Substitutions in a minibinder against glutamate racemase

The target is bacterial glutamate racemase.

Target sequence: MQNVCSAKIAILCWEEGQIPRGLMQLEALVGNSTNPASYFFPVRFCRIKGTNIETVLENPSENVLKNMIEESKKLIGEGIEVVTTSCGFNAIFQRELSAALPVPVFTSSLLQLPFVNSFLAPGKSTAVITAKKRALKGEHLRAVGITPEMRVEIFGMEDSPEWNKIFTRPDEFFDMDLVAKEVVATAVKAVREYPEIGAFVLECTDLPPFSKAIREAVKLPVFDFITMMCYAARSVGIRTDCSAL

Starting binder sequence: EIDRFLKKARKYLEAGDEQLLVVFVIRAVQNYKRYGKREEVKKIVDEGLAKYPDNKEIQKLSAQIN

Predicted starting complex, target first:
Amino acid sequence: MQNVCSAKIAILCWEEGQIPRGLMQLEALVGNSTNPASYFFPVRFCRIKGTNIETVLENPSENVLKNMIEESKKLIGEGIEVVTTSCGFNAIFQRELSAALPVPVFTSSLLQLPFVNSFLAPGKSTAVITAKKRALKGEHLRAVGITPEMRVEIFGMEDSPEWNKIFTRPDEFFDMDLVAKEVVATAVKAVREYPEIGAFVLECTDLPPFSKAIREAVKLPVFDFITMMCYAARSVGIRTDCSAL
Amino acid sequence: EIDRFLKKARKYLEAGDEQLLVVFVIRAVQNYKRYGKREEVKKIVDEGLAKYPDNKEIQKLSAQIN
């Protein structure tokens, strides 16, 4: 019997050859969005033509949106029940993708923010760690339902020298130990500056491999791409290791 | 996707890019138990080790699959 991909969830990914070398190193870590080992269930990966740092982060491209819609319709015709994306900056397209597609669409880990805001104690805020704060605009936040009344504090990794190499020297590899320290240090600094932080949401889908270290350092819950994927998977009947049957 | 990891690993083995070879061999070794292709993964690991016998990451990966 010839196996056809039985995945119910698709991840829309960047075009091959457009990924900085440091991010390629992170893709080998368990927990990374594009690593199949991050999931206890099958996932369909789809590379979207025209996707790169410029067209996804810096200047969101309508051509990229068109390509995501076209490929998602093909995937849905093949049995996909949920569409997700491997870059949290696709949040800006949340409403357009949801309107165009007949299945739930989870463009970004940021979709978890209104939900997290709803269960924190009054006066608590949510910290977002993002790949690049300067590229994450109010339009992205509004697209996933963030209102001005929600207390959200945003921290960018671009101020961390080793991480920033993905923007300034994309052909260089990370010192992986240094990047791990930079991610944790960003979270620790956030709590120090804003003691009312009650939870973290990691915008970047390359950050979940560091979630345990963040949680241990700040003693706060961490929501990331993997928490969103498990949530989506349960909604369409996929068992996860968080299932208690 | 394991086919993609194997194709990339072979590309970087042939190009002499030791660091990217290691990345894609790691990804292949992480996934063969669930998605198959054990013999193909073993082959690329063995070829990688032959080309880079002192690479400690490839040595570890060889031990995992054998």

All structures and binding outcomes described here are computational predictions, and none has been measured.

Step 1 changes binder Glu1 to Trp and Ile26 to Phe. Glu1 lies against target Pro36 and Phe45 and forms a salt bridge with target Arg47, while Ile26, in helix 2, meets target Ala28. The pair leaves the predicted hold on the target far looser than that of the starting design, which remains the template. No reliable pose emerges, and either larger ring could be responsible.

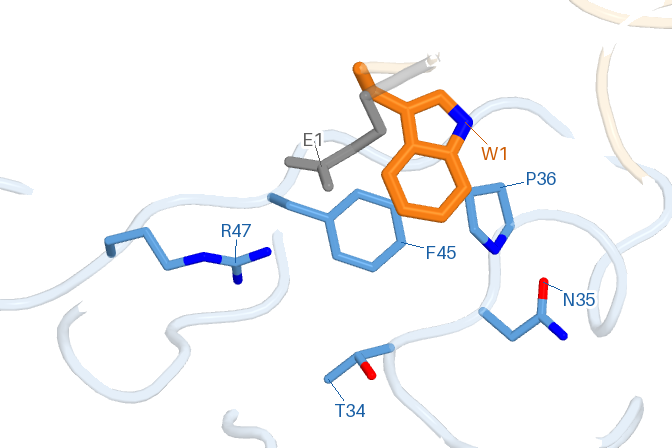
Glu1 to Trp, overlaid on the earlier pose near target Pro36, Phe45 and Arg47, with the old side chain gray, the new one orange and target residues blue. Here and below, any dashes link polar atoms that lie close in one sampled model; the text counts only contacts that most of the models share.

Step 2 combines Asp17 to Ser, Leu20 to Phe and Arg34 to Glu. Loop residue Asp17 pairs with target Arg21, Leu20 contacts target Met24 and Phe173, and Arg34 hydrogen-bonds to the target's Tyr39 backbone and touches its Phe40. Predicted binding deteriorates sharply. The binder cannot be placed with confidence, possibly because both polar attachments are disrupted.

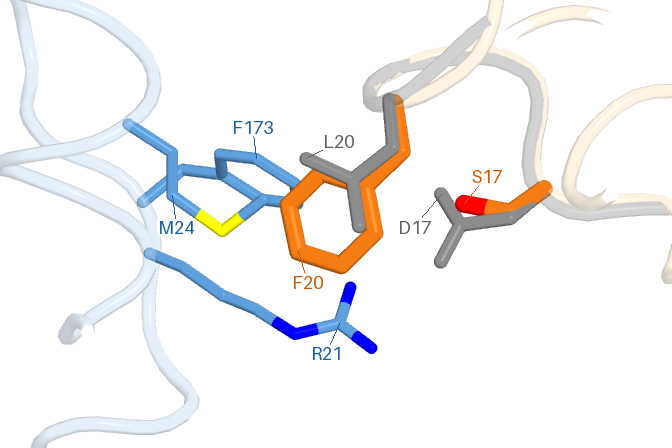
Leu20 to Phe and Asp17 to Ser, overlaid on the earlier pose near target Arg21, Met24 and Phe173.

Step 3 changes Arg4 to Tyr, Lys8 to Arg and Arg27 to Lys. In helix 1, Arg4 and Lys8 pair with target Glu16, although Arg4 also lies near target Arg47. Arg27 contacts the target's Ala28, pairs with its Glu27 and hydrogen-bonds to its Thr34 backbone. The modelled binder appears to bind more tightly and becomes the template. Tyr4 rests against target Arg47, Arg8 and Lys27 preserve the polar links at their positions, and binder Lys11 and Gln19 gain target Glu16 and Arg21, respectively. Relief of repulsion from Arg47 is a plausible cause, though no substitution is isolated.

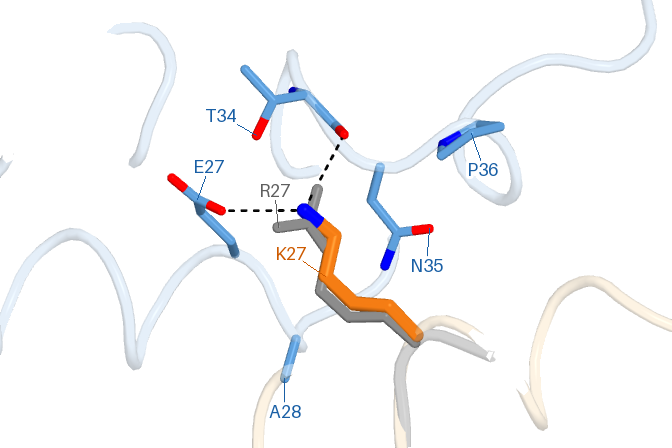
Arg27 to Lys, with target Glu27, Ala28, Thr34 and Asn35.

Step 4 changes Asp17 to Gly, Ile26 to Glu and Gln30 to Lys. Asp17 and Ile26 meet target Arg21 and Ala28, and Gln30 hydrogen-bonds to the target's Asn35 and Ala28 backbone. The computed effect on binding is strongly negative, with no dependable pose. A lost salt bridge and new charges beside Ala28 may all contribute.

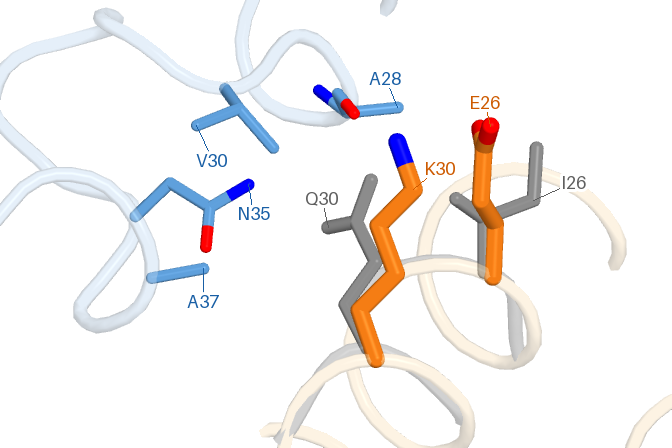
Gln30 to Lys and Ile26 to Glu, overlaid on the earlier pose near target Ala28, Val30 and Asn35.

Step 5 changes Glu1 to Ser at the binder's tip, beside target Pro36, Phe45 and Arg47. The prediction is essentially no change in binding, and the template keeps Glu1. Ser1 makes no lasting contact, which suggests that the terminal interactions are dispensable.

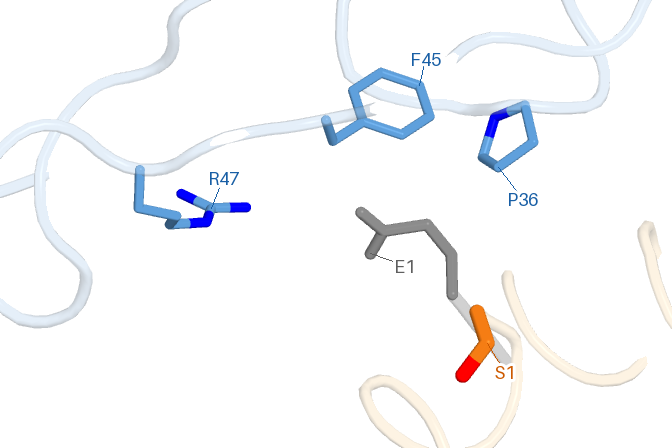
Glu1 to Ser, with target Pro36, Phe45 and Arg47.

Step 6 changes Val25 to Gln in helix 2 and Glu40 to Asp in helix 3, where neither residue consistently touches the target. With these substitutions the target is expected to find the binder a tighter partner, and both enter the template. The new residues also stay off the interface, so the contacts do not explain the gain.

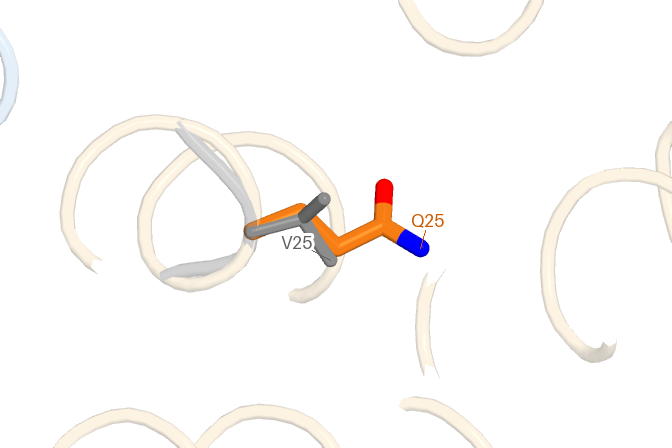
Val25 to Gln, with no target residue near enough to be drawn.

Step 7 changes Glu1 to Ile and Gln19 to Lys. Glu1 pairs with target Arg47, while Gln19 hydrogen-bonds to target Arg21 and touches target Phe173. The predicted hold becomes much looser. Nonpolar contacts survive, but both polar links disappear and binder Arg8 approaches the like charge of target Arg47. Since Ser1 is tolerated, the lost salt bridge alone is an unlikely cause, and a lysine near Arg21 may matter more.

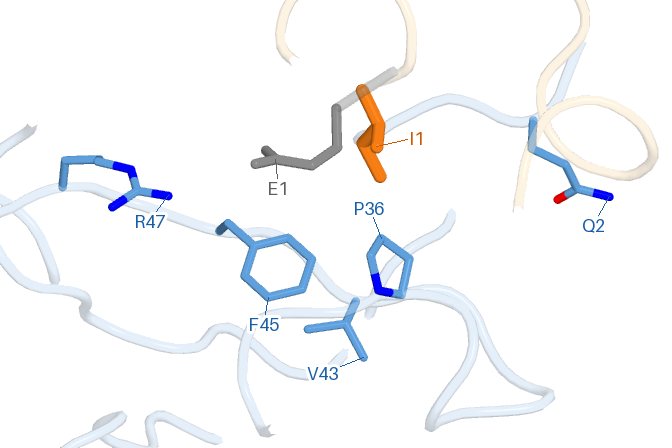
Glu1 to Ile, with target Pro36, Phe45 and Arg47.

Step 8 changes Val23 to Tyr and Lys27 to Asp. Val23 touches target Phe173, and Lys27 engages target Glu27, Thr34 and Asn35. Computed binding deteriorates severely, and the pose is uncertain. Asp27 probably repels target Glu27, and the tyrosine may add crowding.

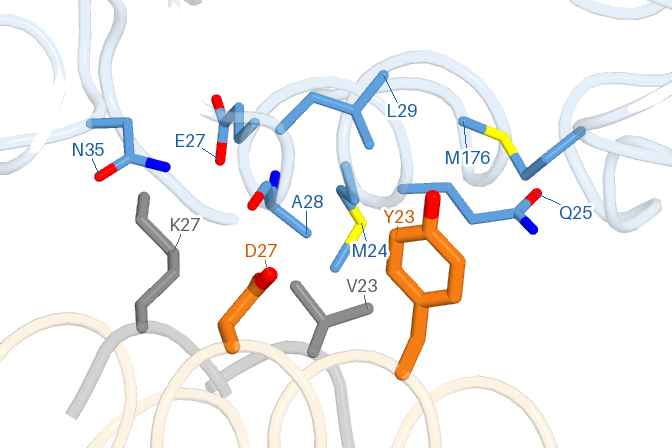
Val23 to Tyr and Lys27 to Asp, with target Met24, Gln25, Glu27 and Asn35.

Step 9 changes Arg8 to Tyr and Arg34 to Met. Arg8 pairs with target Glu16, and Arg34 hydrogen-bonds to the target backbone at Tyr39 and Phe40 while contacting Phe40 and Phe41. The modelled binder appears to bind far less tightly. Tyr8 still touches Glu16, but both binder salt bridges to it, from positions 8 and 11, are lost, and Met34 disengages. These sites seem to prefer cationic hydrogen-bond donors.

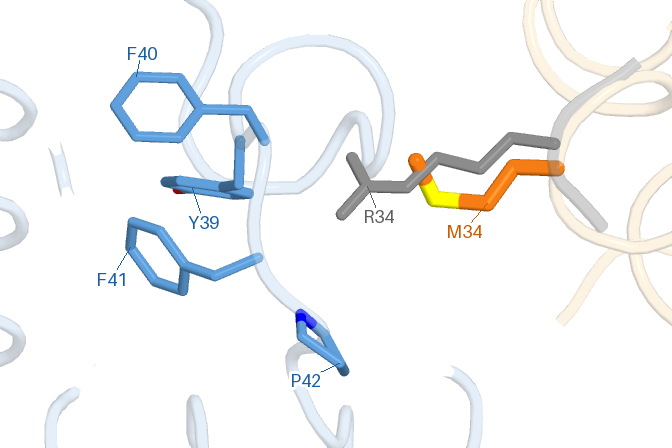
Arg34 to Met, with target Tyr39, Phe40, Phe41 and Pro42.

Step 10 changes Gly36 to Ala in the loop after helix 2, where the glycine only grazes target Met1. The predicted effect on binding is negative. Ala36 makes no persistent contact, and binder Arg34 leaves target Phe40 while gaining a hydrogen bond to the target's Pro36 backbone. The turn may need a backbone conformation that suits glycine.

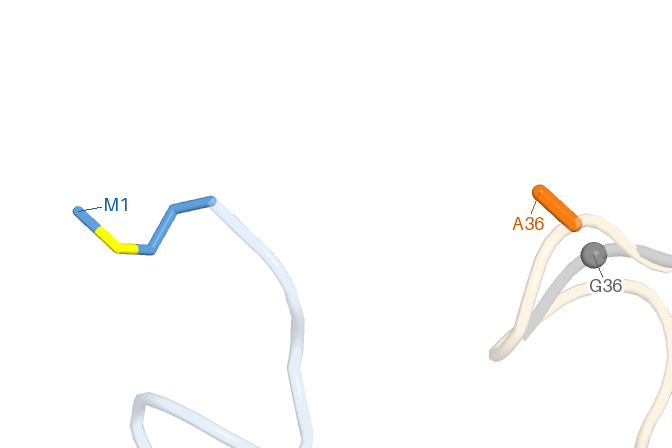
Gly36 to Ala, with target Met1.

Step 11 changes only Gln30 to Arg, replacing the amide that hydrogen-bonds to target Ala28 and Asn35. The prediction is a large loss, with no trustworthy placement of the binder. The site probably depends on the reach and hydrogen-bonding pattern of glutamine, which the longer, charged arginine does not reproduce.

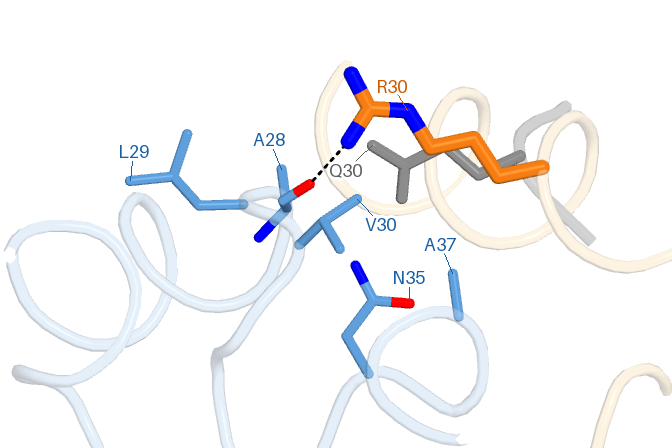
Gln30 to Arg, with target Ala28, Val30, Asn35 and Ala37.

Step 12 changes Asp17 to Glu, Ile26 to Val and Tyr35 to Gln. The first two meet target Arg21 and Ala28, and Tyr35 brushes the target's N-terminus, Pro36, Phe41 and Pro42. The target is expected to find this variant a much looser partner. Glu17 and Val26 keep their partners, while Gln35 only skims Pro36. Binder Gln19 loses its hydrogen bond, Val23 leaves target Phe173 and Arg34 leaves target Phe40, suggesting that modest changes in shape unsettle neighboring contacts.

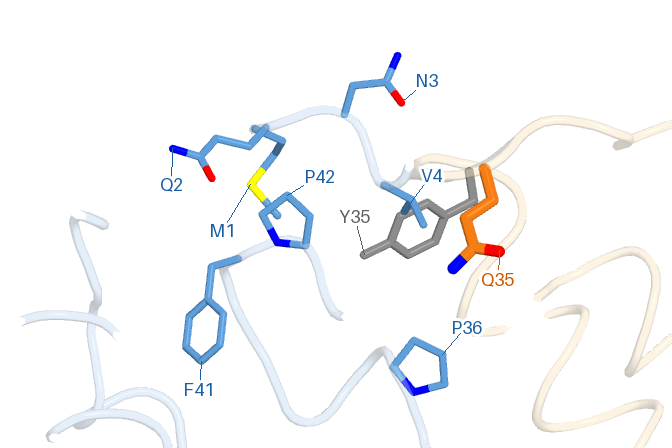
Tyr35 to Gln, with target Met1, Gln2, Asn3, Pro36, Phe41 and Pro42.

Step 13 changes Tyr4 to His and Gln30 to Asp. Tyr4 rests against target Arg47, and Gln30 links target Ala28 and Asn35. The computed hold is far looser, and no clear pose forms. Aspartate is shorter than glutamine and lacks its donor group, a likely handicap, though His4 may contribute.

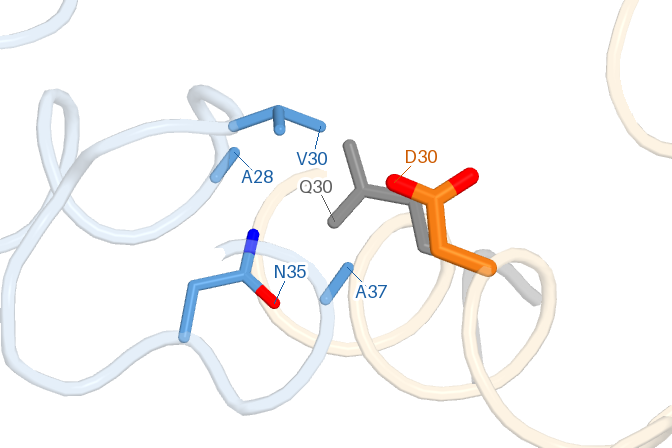
Gln30 to Asp, with target Ala28, Val30, Asn35 and Ala37.

Step 14 changes Asp17 to Ala and Gln19 to Asn, both of which start as polar partners of target Arg21. Predicted binding deteriorates markedly, and the binder's position is unresolved. Removing the charge and shortening the amide probably leaves Arg21 poorly engaged.

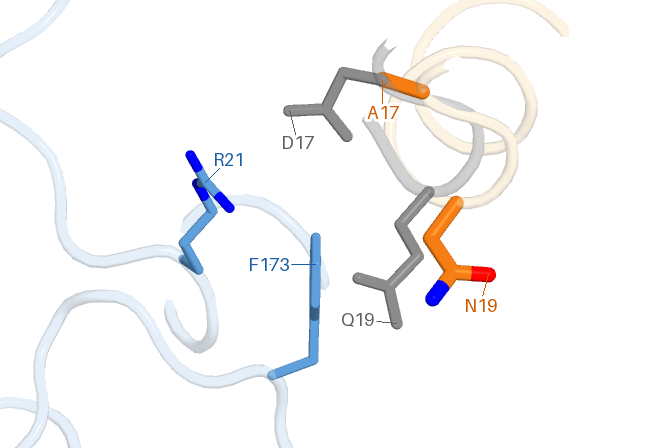
Gln19 to Asn and Asp17 to Ala, overlaid on the earlier pose near target Arg21 and Phe173.

Step 15 changes Glu1 to Arg and Phe24 to Trp, where the old residues meet target Arg47 and Met24, respectively. The modelled binder appears to bind much less tightly and has no credible pose. Repulsion from Arg47 and crowding by the indole are both possible causes.

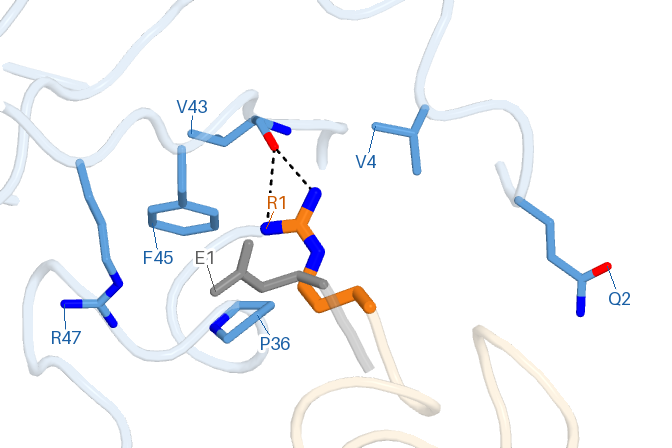
Glu1 to Arg, with target Pro36, Phe45 and Arg47.

Step 16 changes Phe5 to Met in helix 1, where the ring lies against target Pro36. The computed effect on binding is positive, and Met5 joins the template. It retains the Pro36 contact, while binder Arg8 shifts from target Glu16 to pair with target Glu27, and binder Val23 and Phe24 gain target Gln25 and Glu27, respectively. The flexible methionine may let the helices seat more closely.

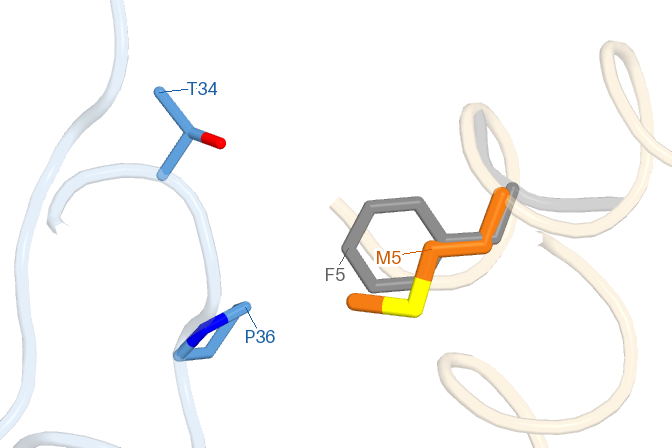
Phe5 to Met, with target Thr34 and Pro36.

Step 17 changes Phe24 to Ala, Gln30 to Phe and Asn31 to Leu. Phe24 contacts target Met24 and Glu27, Gln30 hydrogen-bonds to target Ala28 and Asn35, and Asn31 to the target's Asn35 and Ala37 backbone. The prediction is a large loss. Ala24 falls out of contact, Phe30 and Leu31 lie against target Pro36, and binder Glu1 and Met5 lose that proline. The pose shifts, and nonpolar contact apparently fails to compensate for the missing hydrogen bonds and aromatic ring.

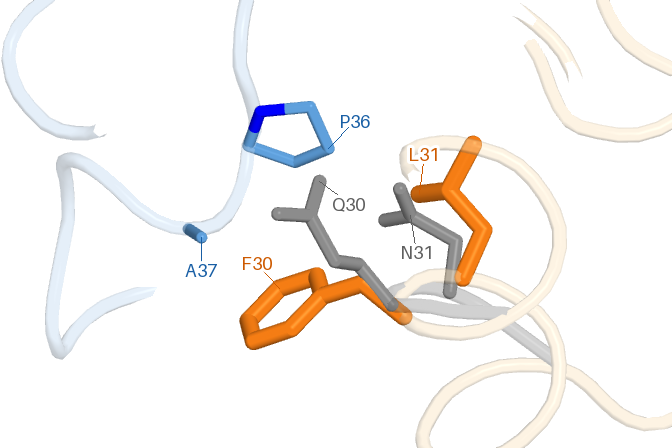
Gln30 to Phe and Asn31 to Leu near target Pro36 and Ala37, with the old binder overlaid on the new pose.

The best design is the template from step 16, which carries Tyr4, Met5, Arg8, Gln25, Lys27 and Asp40. It is predicted to bind far better than the starting design, with a confidently modelled interface.

Final binder sequence: EIDYMLKRARKYLEAGDEQLLVVFQIKAVQNYKRYGKREDVKKIVDEGLAKYPDNKEIQKLSAQIN

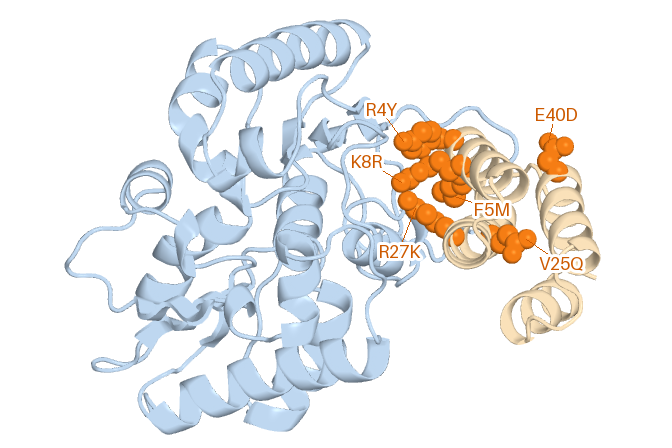
The final complex, with the target pale blue, the binder pale orange and side chains that differ from the start as orange spheres.

The predictions favor an interface carried by helix 2. Binder Gln30 and Asn31 supply neutral amides to the target's Ala28, Asn35 and Ala37, Lys27 complements target Glu27, and Arg34 donates to the target backbone at Tyr39. Nonpolar Leu20, Val23, Phe24 and Ile26 cover target Met24, Phe173 and Ala28, while Asp17 and Gln19 engage target Arg21. In helix 1, the preferred arrangement is uncharged Tyr4 beside target Arg47, flexible Met5 against target Pro36, and cationic residues at 7, 8 and 11 facing target Glu16 and Glu27.

The clearest predicted liabilities are arginine at binder position 30 and alanine in place of Gly36, whereas position 1 tolerates serine. Combined substitutions also argue, less directly, against placing like charges near target Arg21, Glu27 or Arg47, enlarging the nonpolar face of helix 2, or exchanging its hydrogen-bonding side chains for hydrophobic ones.